# Designing a minibinder for phospholipase A2

The target is phospholipase A2 from Arctia plantaginis.

Target sequence: MMNLCTKWCGAGNIADGYEDLGTEIEADMCCRDHDNCPEVIPGGETRHNLTNTVFYSRLSCHCDNTFHRCLKSADTRAANIIGNIYFNALQTKCYRKDYPILKCTKRGGWFNTKCLAYSYDTKAEQQYQWFDVKEF

Starting minibinder: MDEEEFFKRLAKLFRIYGDLEQYEKFKKKLKKLFDEFMKDAKKNGLDSEDLEFLYKVMERLAAYIVKEYEEYKKKKKQ

Predicted structure:
Amino acid sequence: MMNLCTKWCGAGNIADGYEDLGTEIEADMCCRDHDNCPEVIPGGETRHNLTNTVFYSRLSCHCDNTFHRCLKSADTRAANIIGNIYFNALQTKCYRKDYPILKCTKRGGWFNTKCLAYSYDTKAEQQYQWFDVKEF
Amino acid sequence: MDEEEFFKRLAKLFRIYGDLEQYEKFKKKLKKLFDEFMKDAKKNGLDSEDLEFLYKVMERLAAYIVKEYEEYKKKKKQ
């Protein structure tokens, strides 16, 4: 899996001062934690009877929600740009086990295409499903 | 264009081309979008430090996308 944090934050040689990248250190820690998510479905693969149809990895909702909170808490220019790209632009989904979705009850996002809230069939068995990631 | 418009156009590219094996079209359109965004940012008077930061972010996004696609291709290659 690509280490987004290493590429994004320019880790490694810090002759110009790693503290000059301090505005990106908080975002880098969020990215590193996110990259260590053990719950992943790589691009094109099927796990839990879920097929990831995009070329990039998709993660559990737990990992993505943690990432969202981490970036919001950091509140740096880098964190905000990364969050906008990942949650708003990438059009990705996360997965979790939950009751089957009956319908989307609230829409959002720039094109009103993202589901922000769901209703569930609480009388059926829980299953792994795709969910839209939160807005950032 | 401003950042919000850039993100909206980026989202459209992922929605149209992210679910299909149209990576070459995606890459071409992404490069065009980056060039347009950076040209407008320079024209609208962003200082050189902000431009350099935005350029780094765009390069890293492109590198991330290329990396993910290359790993996908390796797994589909027998």

All structures and binding effects here are computed predictions that experiments would still have to confirm.

## Helix 3 and its neighbors on the target

With K56E in place, the binder is predicted to outperform the starting design, our initial baseline. Lys56 has no stable partner, whereas Glu56 rests against the target's Leu4 and Cys5 and hydrogen bonds to the Cys5 backbone. The binder's Arg60 also gains backbone hydrogen bonds to target Thr6 and Cys9, so the glutamate may help organize this patch. K56E joins the baseline.

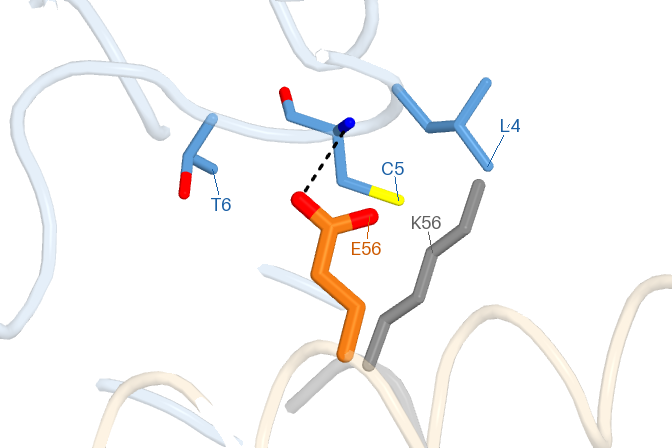
K56E beside target Leu4, Cys5 and Thr6, with the old side chain gray, the new one orange and target residues blue. The close-ups each come from a single predicted structure, whose polar contacts are dashed; the description keeps to bonds found in a majority of the models.

Predicted binding after E68M is far worse than the baseline's. Glu68 lies against target Phe55 and Tyr56 and hydrogen bonds to both the backbone and side chain of Ser57. Methionine keeps only Phe55, probably because it cannot replace the carboxylate's polar interactions. Glu68 stays.

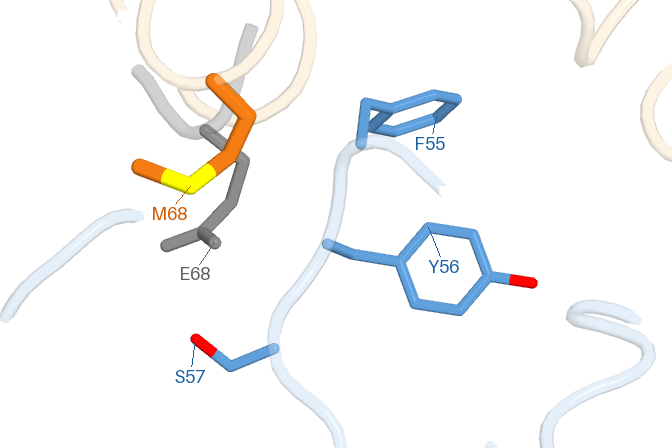
E68M near target Phe55, Tyr56 and Ser57.

Swapping in I65M is expected to make a stronger binder. Both side chains touch target Phe55, but flexible, unbranched methionine may fit the ring better. The binder's Phe14 now reaches that ring too, and its Leu20 forms a backbone hydrogen bond with target Thr53. I65M is carried forward.

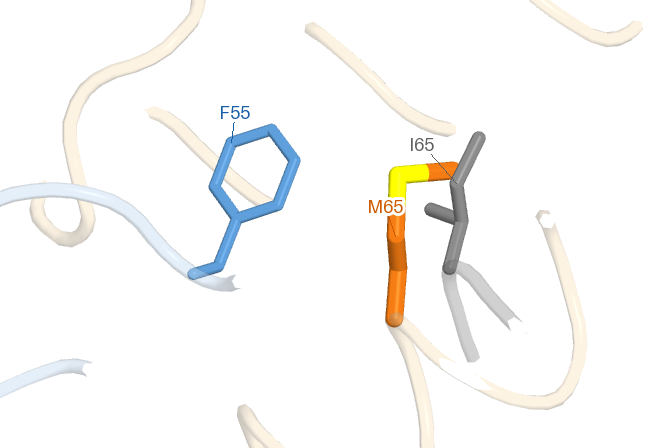
I65M next to target Phe55.

## Helix 1 and the target's aromatic patch

Modelled affinity drops sharply following F14L. Phe14 spans the target's Phe55, Tyr56, Leu90 and Gln91, while leucine reaches only Ala89 and Leu90. This site apparently needs the breadth of an aromatic ring, so Phe14 remains.

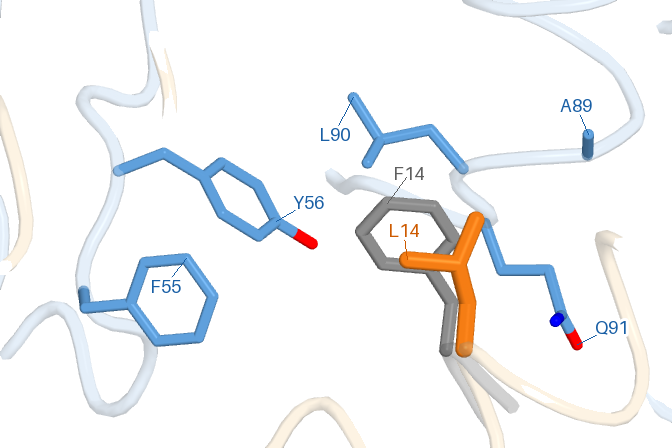
F14L among target Phe55, Tyr56, Ala89, Leu90 and Gln91.

Computed binding strength for the G18M variant seems lower than the baseline's. Gly18, on helix 1, only grazes the target from Thr53 to Tyr56. Methionine settles against Phe55 and Tyr56, but the binder's Phe14 loses both, which suggests the new side chain crowds out a more useful one. Glycine is retained.

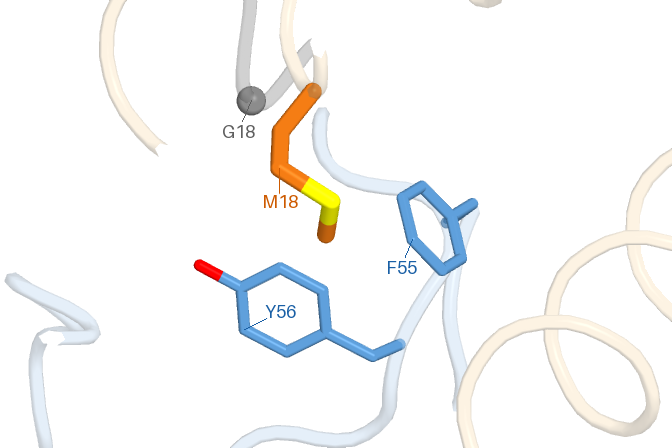
G18M beside target Phe55 and Tyr56.

## The margins of helices 3 and 1

For K67F, the prediction is that binding worsens greatly. Lys67, on helix 3, just brushes target Gly12, and phenylalanine just brushes Met2, so the ring finds little to bury itself against. The binder's Arg60 and Glu68 each lose a hydrogen bond to the target backbone, though the local contacts do not explain why. The replacement is dropped.

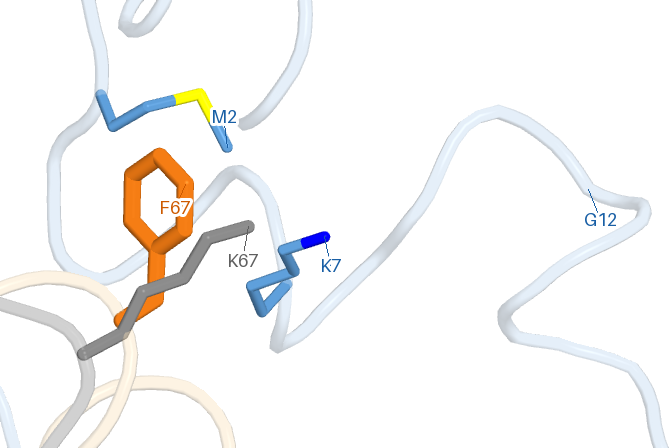
K67F with target Met2, Lys7 and Gly12.

With R15S, the binder is predicted to underperform the baseline. Arg15 extends from helix 1 to lie against target Phe111, whereas serine only skims Gln91. Serine is probably too short to cover that ring, and Arg15 stays.

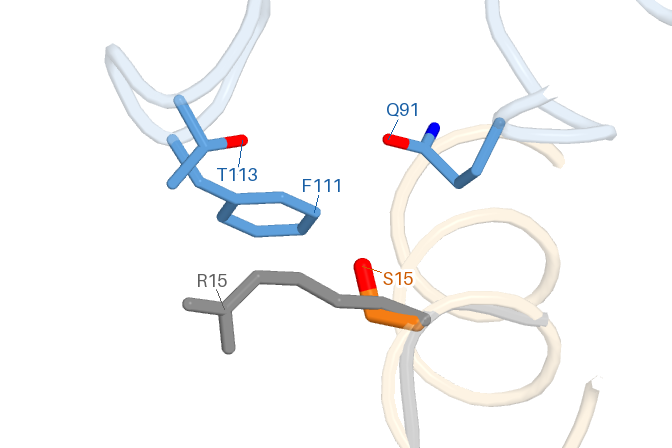
R15S near target Gln91, Phe111 and Thr113.

Computed binding after E3D is much worse than the baseline's. Glu3, at the start of helix 1, forms a salt bridge with target Arg77, but aspartate makes no lasting contact. The charge is unchanged, so the missing methylene likely matters through reach. Glu3 is kept.

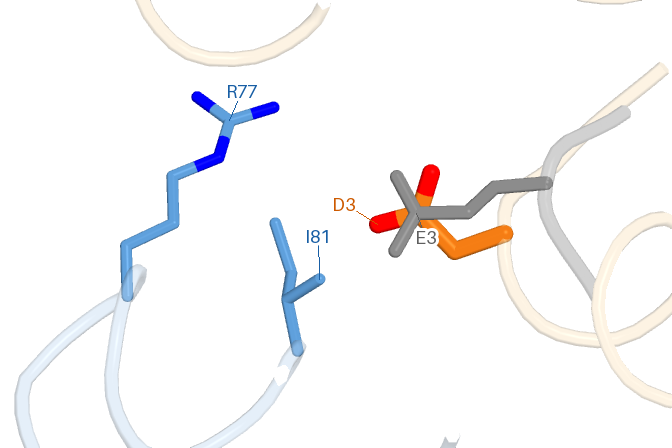
E3D near target Arg77 and Ile81.

Swapping in R15P is expected to leave a far weaker binder. Like serine, proline gives up target Phe111. It also tends to distort helices, which may explain the larger penalty and why the neighboring Phe14 loses target Phe55 and Tyr56. The baseline is unchanged.

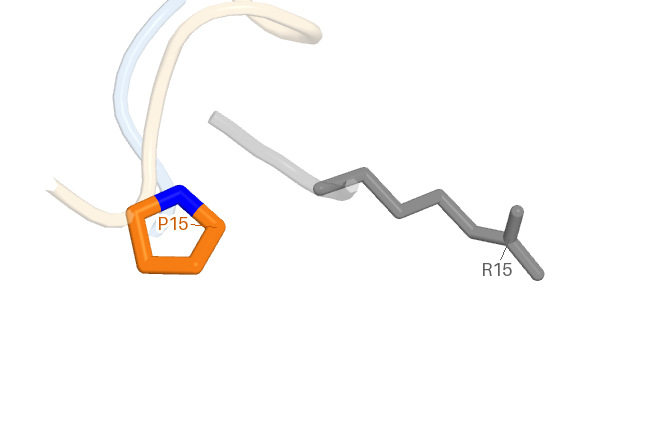
R15P with the old binder laid onto the new pose, and no target residue close enough to draw.

## Along the face of helix 3

Predicted affinity increases following Y64H. Tyr64 contacts the target's Gly10, Ala11 and Tyr56 and hydrogen bonds to Ser57. Histidine keeps only Ala11 and Tyr56 in this model, while elsewhere the binder's Asp50 and Phe53 pick up target Arg77 and Thr6. The smaller ring may let the helix sit better, but the contacts offer no clear explanation. Y64H enters the baseline.

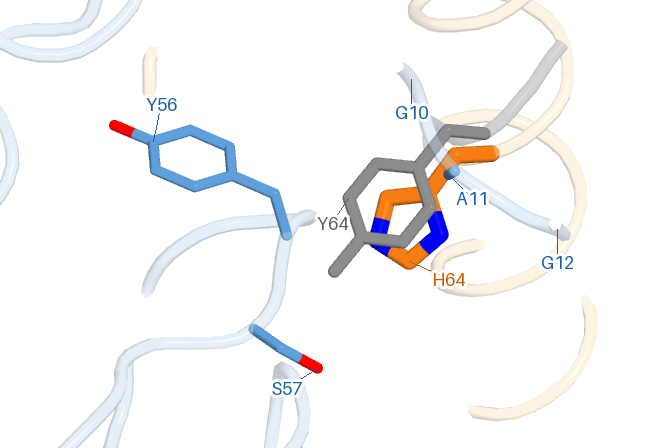
Y64H among target Gly10, Ala11, Gly12, Tyr56 and Ser57.

Modelled binding strength for the L54F variant seems higher than the baseline's. Leu54 hardly reaches the target's Ile81 and Ile85, whereas phenylalanine makes solid contact with Ile81. The larger nonpolar side chain plausibly fills a gap against this target helix. L54F is adopted.

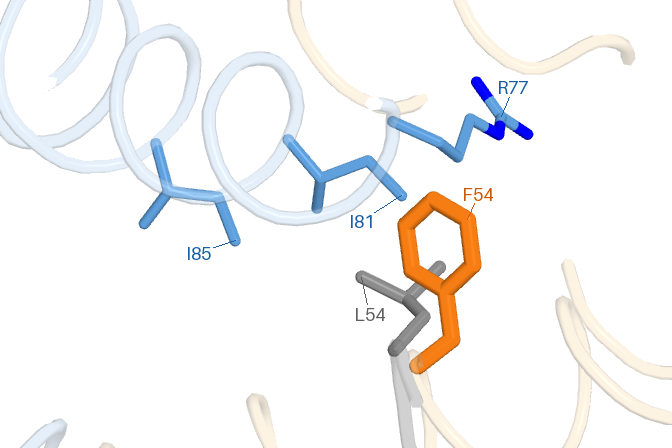
L54F beside target Arg77, Ile81 and Ile85.

## Helices 2 and 1 against the target's rings

For Y23R, the modelled consequence is that binding worsens greatly. Tyr23, on helix 2, rests on target Phe55, while arginine finds no consistent partner. The binder's Leu20 also loses its backbone hydrogen bond to target Thr53, so the tyrosine may help hold the preceding loop in place. Tyr23 remains.

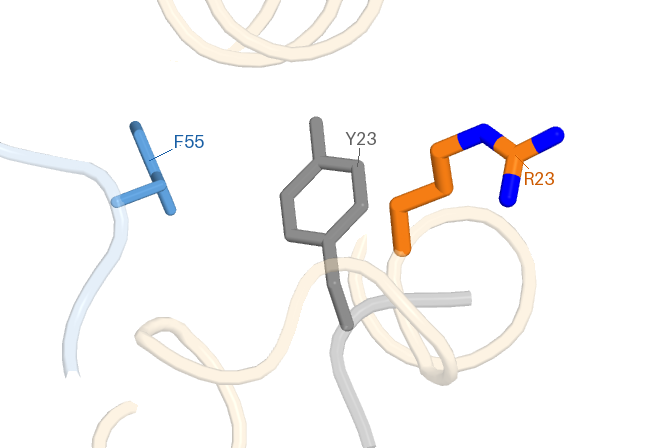
Y23R near target Phe55.

With A11S in place, the binder roughly matches the baseline in the predictions. The binder's Ala11 nestles against target Ala89, Trp110 and Phe111. Serine loses Phe111 but adds a hydrogen bond to Gln91, apparently an even trade. With no clear gain, alanine stays.

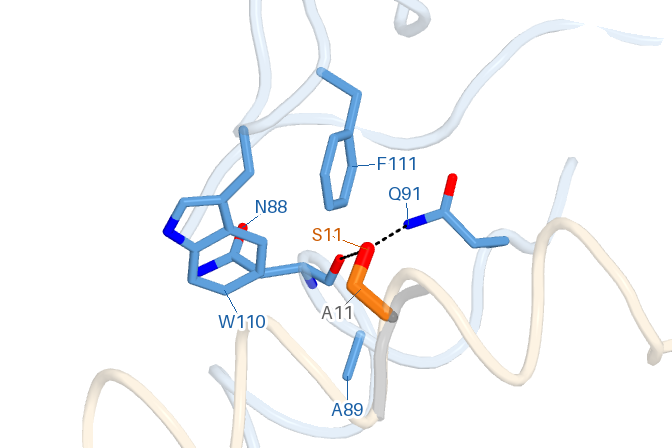
A11S among target Asn88, Ala89, Gln91, Trp110 and Phe111.

## The Ile81 patch and the binder's loop

Predicted binding after F54D is far worse than the baseline's. Aspartate still touches target Ile81 and forms a salt bridge with Arg77, but the binder's Asp50 loses its own bridge to that arginine. The likely net effect is a relocated salt bridge and a charge against a nonpolar surface. Phe54 is kept.

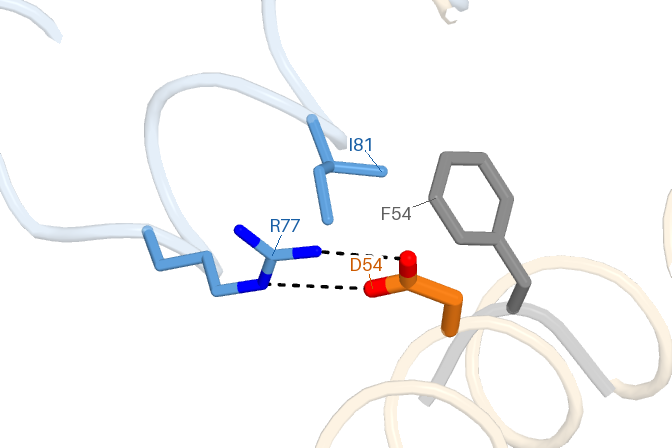
F54D beside target Arg77 and Ile81.

Swapping in D19L is expected to weaken binding severely. Asp19, in the loop after helix 1, only grazes target Thr53 and Phe55, and leucine makes no stable contact. The whole binder shifts, separating its Glu3 from target Arg77 and its Phe7 from target Asn84 and Ile85. Aspartate may be shaping the loop, and it stays.

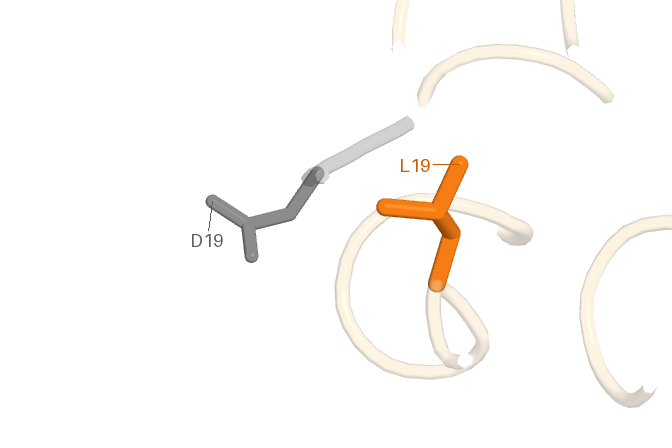
D19L with the old binder laid onto the new pose, and no target residue near enough to show.

Computed affinity decreases following F54H. Histidine touches target Ile81 as phenylalanine does, but its ring is smaller and more polar. Together with the leucine and aspartate results, this suggests the position favors a large nonpolar side chain. Phe54 remains.

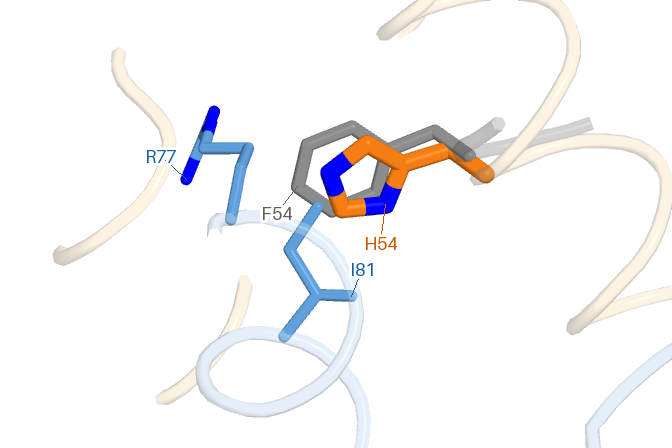
F54H beside target Arg77 and Ile81.

## What the target wants from a binder

The best design carries L54F/K56E/Y64H/I65M and is predicted to bind far better than the start, with a confidently modelled interface.

Final sequence: MDEEEFFKRLAKLFRIYGDLEQYEKFKKKLKKLFDEFMKDAKKNGLDSEDLEFFYEVMERLAAHMVKEYEEYKKKKKQ

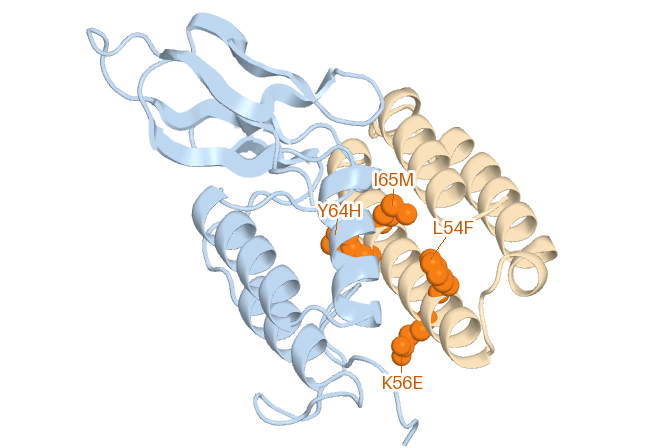
The final complex, with the target pale blue, the binder pale orange and side chains that differ from the start as orange spheres.

The predictions favor nonpolar cover for the target's Phe55 and Tyr56, supplied by the binder's Phe14, Tyr23 and Met65, with Gly18 leaving room. Target Ile81 suits a large hydrophobic ring at binder position 54. Near target Trp110 and Phe111, the models favor a long arginine at binder position 15 and accept alanine or serine at 11.

The favored polar contacts depend on reach and placement. The binder's Glu3 pairs with target Arg77, Glu56 and Arg60 grip the target's N-terminal backbone, and Glu68 bonds to target Ser57. Histidine is preferred to tyrosine at binder position 64, and in the final model it also bonds to the Ser57 backbone.

The predictions argue against shortening the binder's Glu3 or Arg15, putting proline at 15, giving up the rings at 14 and 23, or making 54 polar. They also disfavor hydrophobic replacements for its Asp19, Lys67 and Glu68, even though Asp19 and Lys67 scarcely meet the target.